# Substitutions in a nanobody against a DUF2147 domain-containing protein

The starting design was a 112-residue nanobody (VHH) with no dependable predicted placement on its target, a DUF2147 domain-containing protein from Hyphomicrobiales.

Target sequence: MRNMIIRALLMMFICASSGAQAQDAVAAMSGSWARGDGIARVRIAPCGAQVCAINTWIKGGVTDEKVGDRLVMDVKPKSASLLSGTAYDPQRKLSFNIDITVAANTLRTQGCVIGRILCKDMSWSRIR

Starting design: EVQLVESGGGLVQAGGSLRLSCVASGISSSLILMAWYRQPPGNERDWVATIVIIITNYADSVKGRFTVSRDNAKNTLYLQMNSLEPEDTATYYCWDELDKIWGQGTLVTVSS

Co-folded model of the target and the binder:
């Protein structure tokens, strides 16, 4: 009885493959999101082999961002709720490292340039 | 409170050069993540150039003609503009990304 429980737990560990984590994390990240600074709303969706965020709304009076601005992310799941990789801003030719933590109705993102010298954290709320 | 003041704008003939300055004052500006933008008359504000520490990037329309530099001793960001064209006519603004602060702008007019 004890030995069968241990073996069943080990087999469950093996069956929890990275494929299921990848699909769950990308699907959870997709949708419409409001940035926690109140300045931007975005639509996140797959774009080929990558993930794109497109500004769908920008607060009036803001001039460093525009509706239609795109962020292109090449991210891979590290867990069911964590993605890591790189992001590219083609409007400013800026590349940075990005970590994304996904929950049902929140995102937390950390973007870093120059390794981890300059990092910016942001929370996002899901919208409909 | 951080403040940015641009200067060096003016009237110049096509093919000429100008150097813009952006002087930062206040508690926390280190000029680490800075940018230049420009707003042509009647148009939106457009990105021109960015500097991240020593790494610079430029809009395609100005690459090879414009150069960003920084003098930390003077707390000043520069934009050297060479081979100016009438399409470069705009109000030029410096931007501090970390502090989210715009300068007041300096007008550049390029005549043919």
């Amino acid at each position: 009885m004890r030995n069968m429980i241990i073996r069943a737990l080990l087999m469950m560990f093996i069956c929890a493959s990275s494929g299921a984590q990848a699909q769950d994390a990308v699907a959870a990240m997709s949708g419409s999101w409001a940035r926690g600074d109140g300045i931007a709303r975005v639509r996140i969706a797959p774009c080929g082999a990558q993930v794109c965020a497109i500004n769908t709304w920008i607060k009036g009076g803001v001039t460093d961002e525009k509706v239609g601005d795109r962020l292109v992310m090449d991210v891979k799941p590290k867990s069911a709720s964590l993605l890591s990789g790189t992001a590219y801003d083609p409007q400013r030719k800026l590349s940075f490292n990005i970590d994304i933590t996904v929950a049902a109705n929140t995102l937390r993102t950390q973007g870093c340039v120059i390794g981890r010298i300059l990092c910016k954290d942001m929370s996002w709320s899901r919208i409909r | 409170e951080v403040q940015l003041v641009e200067s060096g704008g003016g009237l110049v003939q096509a093919g000429g050069s100008l150097r813009l300055s952006c002087v930062a004052s206040g508690i926390s500006s280190s000029l680490i993540l800075m940018a230049w933008y420009r707003q042509p008359p009647g148009n939106e504000r457009d990105w021109v150039a960015t500097i991240v520490i020593i790494i610079t990037n430029y809009a395609d329309s100005v690459k090879g003609r414009f150069t960003v530099s920084r003098d930390n001793a003077k707390n000043t960001l520069y934009l050297q503009m060479n081979s100016l064209e009438p399409e470069d006519t705009a109000t030029y603004y410096c931007w501090d990304e970390l502090d989210k602060i715009w300068g007041q702008g300096t007008l550049v007019t390029v005549s043919s």

All structures and binding effects described here were inferred by computation rather than observed. Residues are numbered sequentially along each chain, not by an antibody scheme.

## Trial 1: V52D

Judged against the starting design, V52D diminished predicted binding. It replaced a nonpolar valine in CDR2 with a negatively charged aspartate. Neither version was placed reliably, so contacts could not explain the loss.

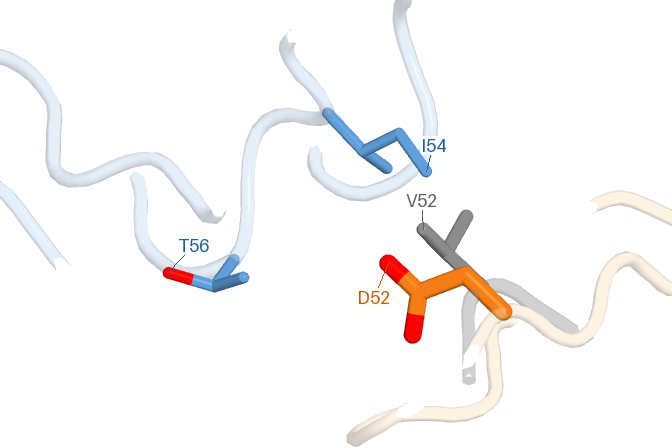
V52D near target Ile54 and Thr56, with the old binder laid onto the new pose, the old side chain gray, the new one orange and target residues blue. Here and below, any dashes link polar atoms that lie close in one sampled model; the text goes by what most predictions agree on, which may be fewer bonds.

## Trial 2: V52A

Applied to the starting design, V52A disfavored binding in the model. Alanine shortened the side chain without adding charge, and the pose remained uncertain. Both replacements removed nonpolar bulk, which may have mattered here.

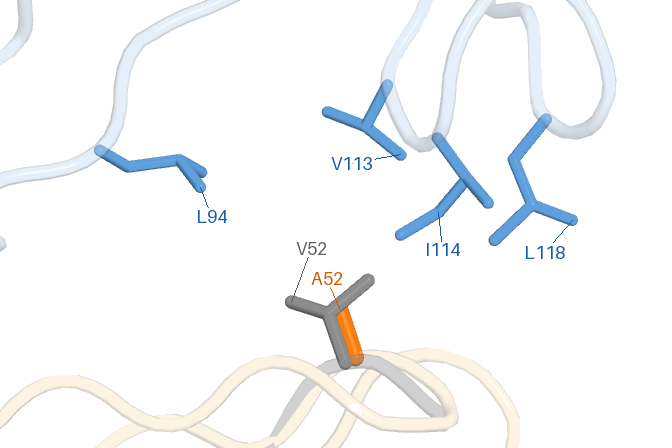
V52A with target Leu94, Val113, Ile114 and Leu118.

## Trial 3: W95V

The predicted grip of the W95V variant was looser than that of the start. A large aromatic ring in CDR3 gave way to a small branched side chain, but without a trustworthy pose no lost contact could be identified.

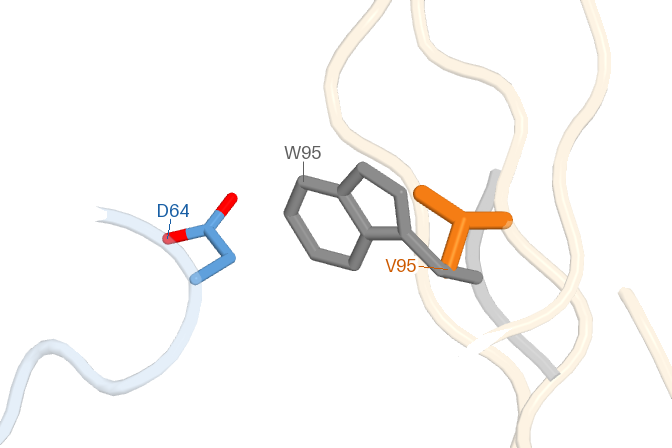
W95V with target Asp64.

## Trial 4: E97K

With E97K, computed affinity fell below that of the starting design. The substitution reversed a charge in CDR3. The binder's position stayed unresolved, leaving the cause open.

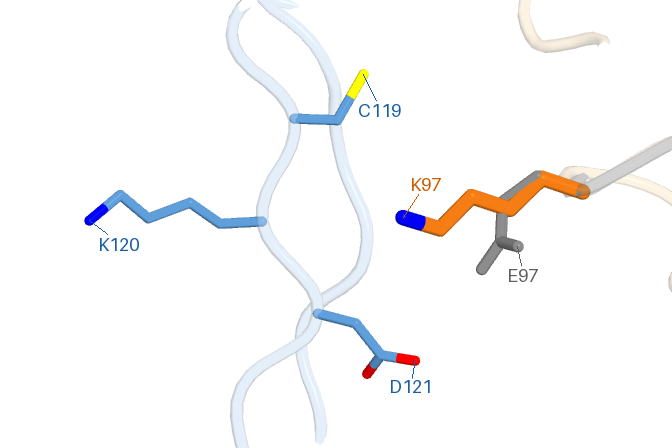
E97K with target Cys119, Lys120 and Asp121, the old binder laid onto the new pose.

## Trial 5: N57W

Compared with the start, N57W weakened predicted binding. Exchanging a small amide in CDR2 for a bulky ring produced no settled pose to interpret. The starting sequence remained the best design so far.

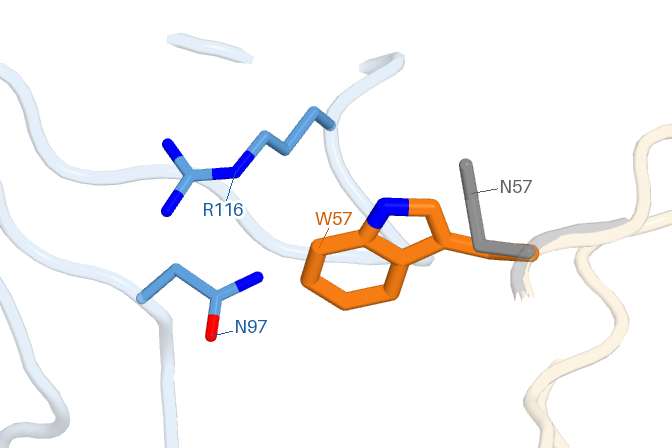
N57W with target Asn97 and Arg116, the old binder laid onto the new pose.

## Trial 6: L33W

Applied to the starting design, L33W strongly favored predicted binding. The binder now took a well-defined pose, with Trp33 in CDR1 lying against target Leu94, Val113, Leu118 and Lys120.

These strand residues offered a largely nonpolar surface, since even lysine has a hydrocarbon stem beneath its charged tip. The broad indole ring probably covered that surface better than leucine could. L33W was carried forward.

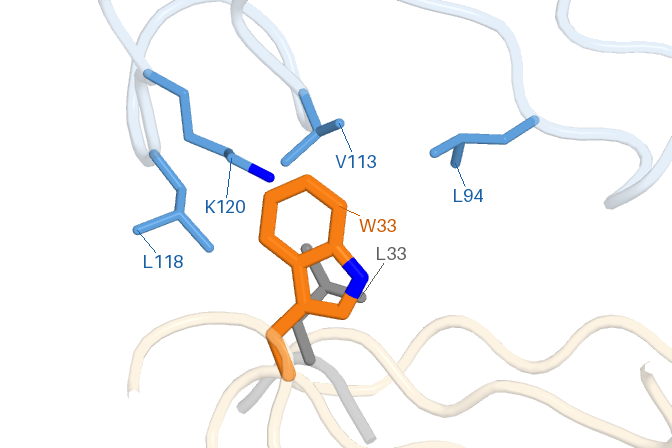
L33W with target Leu94, Val113, Leu118 and Lys120.

## Trial 7: N57L

The modelled grip tightened when N57L was added to the L33W design. Asn57 in CDR2 had only grazed target Arg92, Lys93 and Leu94, whereas leucine settled against Leu94. Pairing two nonpolar side chains plausibly buried surface without the cost of stripping water from an amide. L33W+N57L became the best design so far.

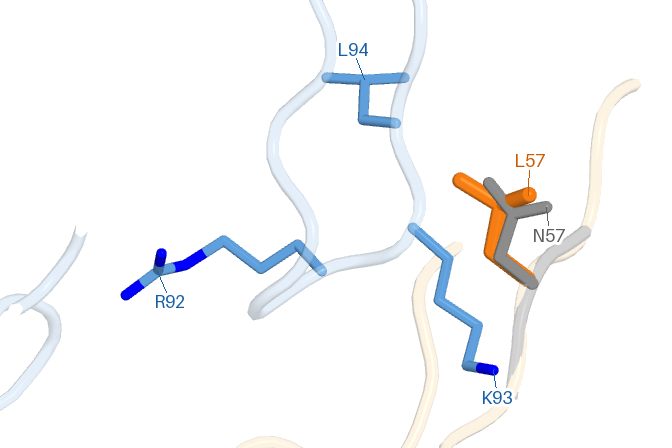
N57L with target Arg92, Lys93 and Leu94.

## Trial 8: L98Q

With L98Q, predicted affinity fell far below that of L33W+N57L. Leu98 in CDR3 had made only light contact with target Leu118 and Lys120, yet glutamine left the binder without a reliable placement. A polar amide may have been unwelcome beside the nonpolar patch, although such slight contacts did not explain the size of the loss.

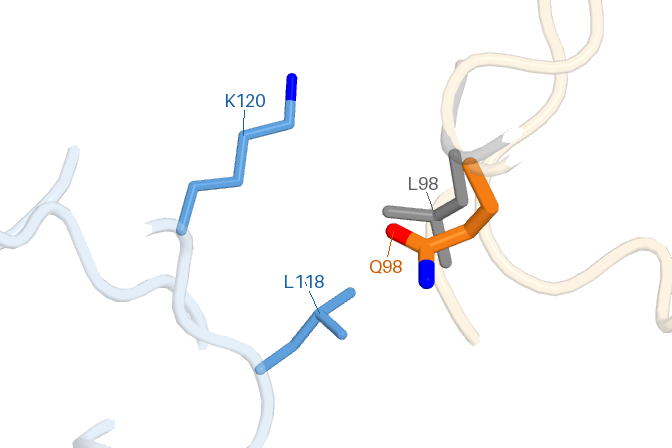
L98Q with target Leu118 and Lys120, the variant laid onto the earlier design's pose.

## Trial 9: W95H

Judged against the best design so far, W95H greatly diminished computed binding. Both tryptophan and histidine rested against Asp64 in a target loop. Elsewhere, binder Lys100 gained a salt bridge to Asp64, while binder Glu97 lost its bridge to target Lys120. The smaller ring may have supported CDR3 less well, making this a poor exchange.

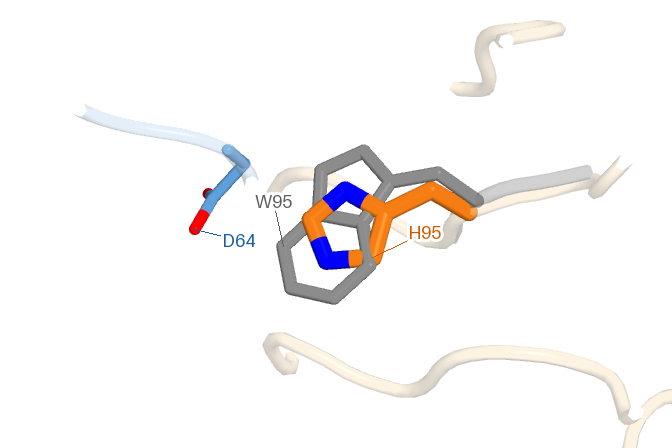
W95H with target Asp64.

## Trial 10: L57E

Applied to L33W+N57L, L57E strongly disfavored predicted binding. Leucine's contact with target Leu94 gave way to glutamate lying against target Lys93. That neighboring positive charge apparently did not compensate for losing the nonpolar pairing.

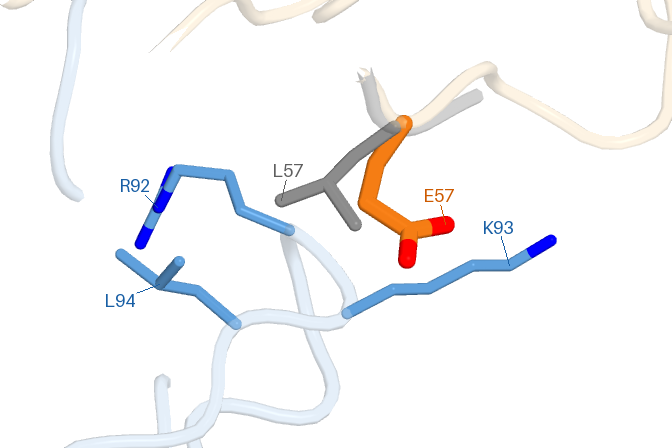
L57E with target Arg92, Lys93 and Leu94.

## Trial 11: E97D

The computed grip of the E97D variant was far looser than that of the best design so far. Binder Glu97 had formed a salt bridge with target Lys120, despite lying near the target's negatively charged Asp64. With aspartate, the pose became uncertain. The charge was unchanged but the side chain was one methylene shorter, suggesting that reach mattered.

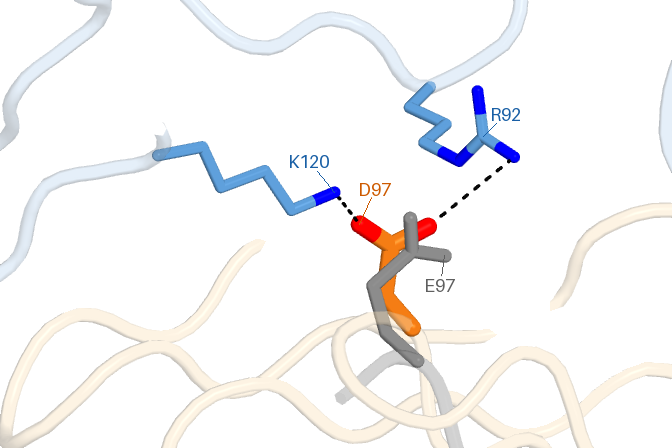
E97D with target Arg92 and Lys120.

## Trial 12: K100R

With K100R, predicted affinity rose above that of L33W+N57L. Lys100 in CDR3 had sat near another positive charge, target Lys120. Arginine instead formed a salt bridge with target Asp64 and leaned against target Ile39.

Its longer reach and flat guanidinium group probably allowed both contacts, outweighing its proximity to the target's positive Arg35. L33W+N57L+K100R became the best design so far.

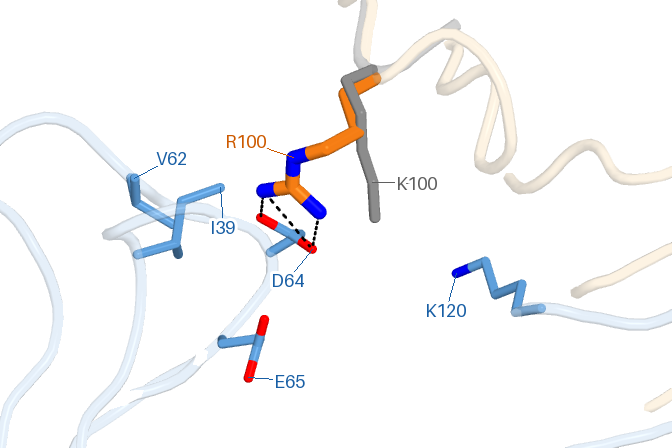
K100R with target Ile39, Val62, Asp64, Glu65 and Lys120.

## Trial 13: R100Y

Compared with L33W+N57L+K100R, R100Y diminished modelled binding. Tyrosine made no lasting contact where arginine had engaged target Ile39 and Asp64, and binder Trp102 lost its hydrogen bond to target Thr63. Bulk alone seemed unable to replace arginine.

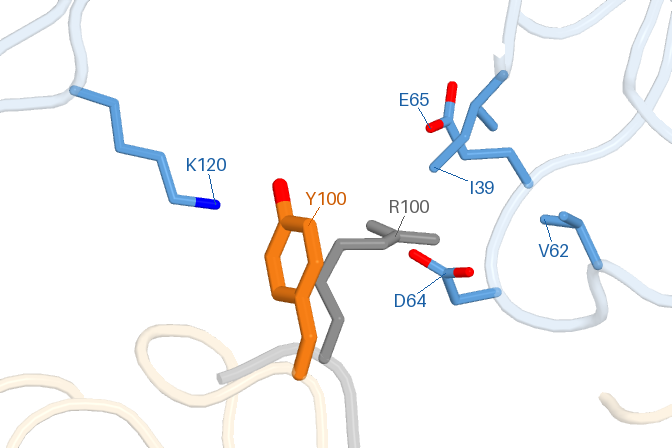
R100Y with target Ile39, Val62, Asp64, Glu65 and Lys120.

## Trial 14: R100Q

Applied to the best design so far, R100Q strongly disfavored predicted binding. Neutral glutamine could not reproduce the salt bridge to target Asp64, and the binder no longer had a dependable pose. The missing charge probably contributed, but did not explain why glutamine fared worse than tyrosine.

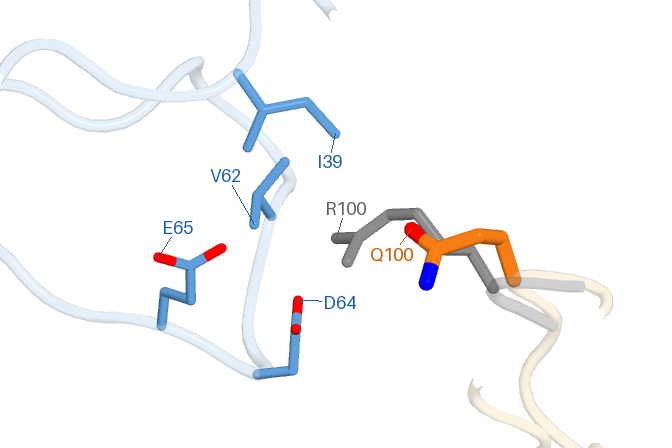
R100Q with target Ile39, Val62, Asp64 and Glu65, the variant laid onto the earlier design's pose.

## Trial 15: R100S

The predicted grip of the R100S variant loosened relative to the best design so far. Serine gave up arginine's contacts with target Ile39 and Asp64 and found no consistent partner, presumably because it was short and uncharged. Arg100 was kept.

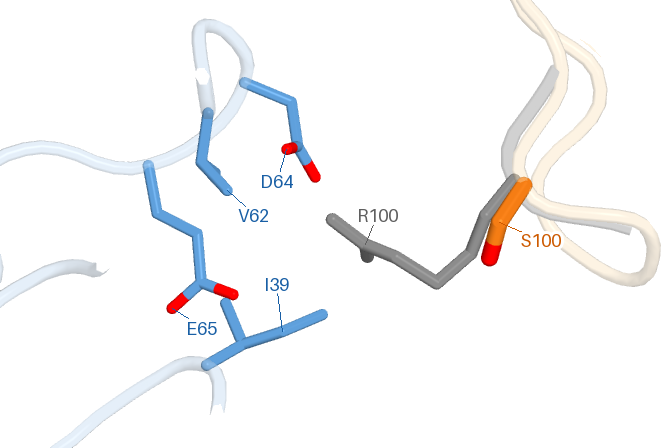
R100S with target Ile39, Val62, Asp64 and Glu65.

## Trial 16: L57D

With L57D, computed affinity fell sharply from that of the best design so far. Leucine had rested on target Leu94, while the aspartate variant could not be placed with confidence. Together with L57E, this suggested that a carboxylate suited the position poorly at either length.

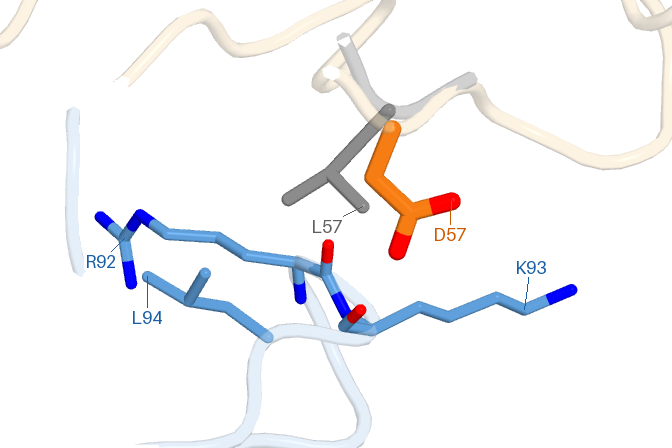
L57D with target Arg92, Lys93 and Leu94.

## Trial 17: I54V

Judged against the best design so far, I54V left predicted binding about the same. The binder's Ile54, in CDR2, had merely brushed target Ile114, and valine made no persistent contact. That peripheral touch seemed to contribute little, and the substitution was not carried forward.

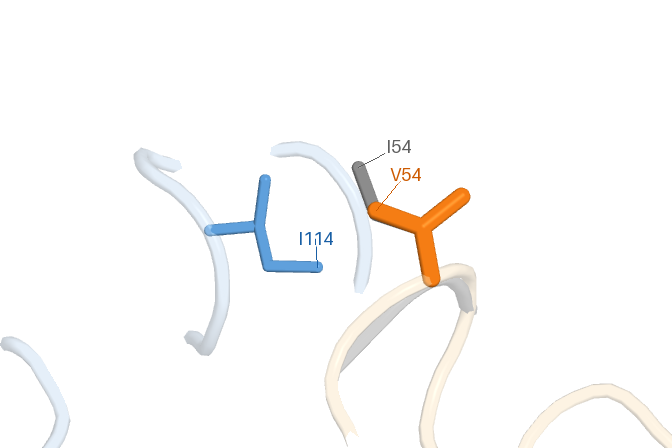
I54V with target Ile114.

## Trial 18: L57W

Applied to the best design so far, L57W disfavored modelled binding. Tryptophan kept leucine's contact with target Leu94, pressed against Lys93 and hydrogen-bonded to the target backbone at Arg92 and Lys93. Binder Arg45 gained a hydrogen bond to target Thr63, as did the backbone of binder Tyr58 to target Lys93, and binder Val52 met target Ile114.

However, binder Trp33 lost its packing against target Leu94, binder Ile53 lost that against target Ile117, and the salt bridge from binder Glu44 to target Lys66 disappeared. The large ring probably shifted the binder, costing more than the new contacts returned.

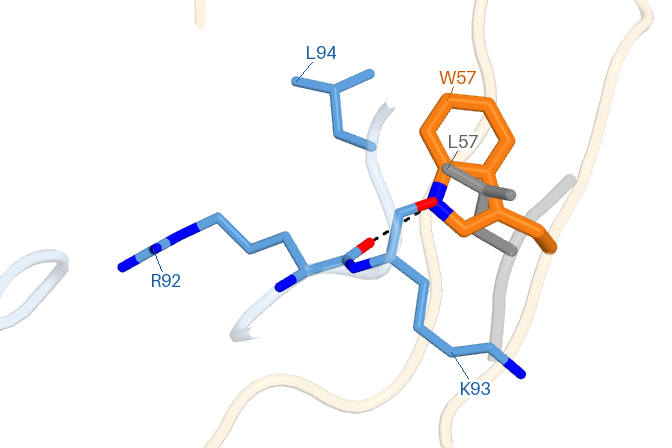
L57W with target Arg92, Lys93 and Leu94.

## The final design: L33W+N57L+K100R

The best design overall was L33W+N57L+K100R. It had a confidently modelled interface and far better predicted binding than the start.

Final sequence: EVQLVESGGGLVQAGGSLRLSCVASGISSSLIWMAWYRQPPGNERDWVATIVIIITLYADSVKGRFTVSRDNAKNTLYLQMNSLEPEDTATYYCWDELDRIWGQGTLVTVSS

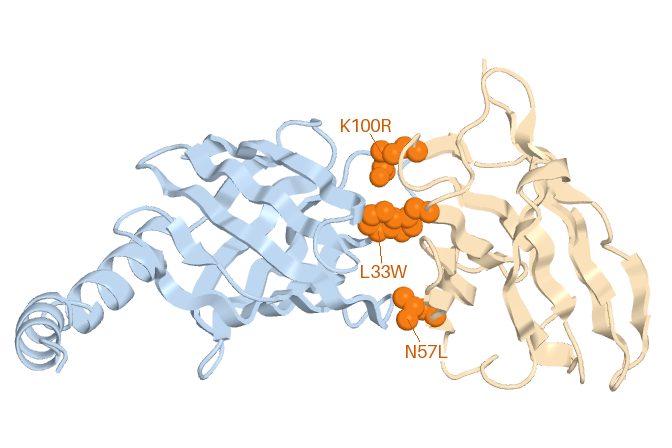
The whole final complex, with the target pale blue, the binder pale orange and the side chains of L33W+N57L+K100R as orange spheres.

## What this target wants from a binder

The predictions favored nonpolar cover for the target's strands: a broad tryptophan at binder position 33 against Leu94, Leu118 and Lys120, and a medium-sized leucine at 57 against Leu94. Binder Ile32, Ile53 and Ile55 extended that cover across target Ile114, Ile117 and Leu118, though they were never varied.

In CDR3, the predictions favored charges with enough reach: arginine at 100 for target Asp64 and glutamate at 97 for target Lys120. Binder Trp95 and Leu98, respectively, lay against those same target residues. The framework supplied further, untested contacts, including salt bridges from Glu44 and Asp46 to target Lys66 and from Asp60 to target Lys93.

The changes to avoid, as computed, were acids or tryptophan at binder position 57, smaller side chains at 95, a shorter acid at 97, a polar amide at 98 and neutral replacements at 100. Aspartate or alanine at 52 and lysine at 97 were also disfavored, although those were tried only before the binder had a reliable pose.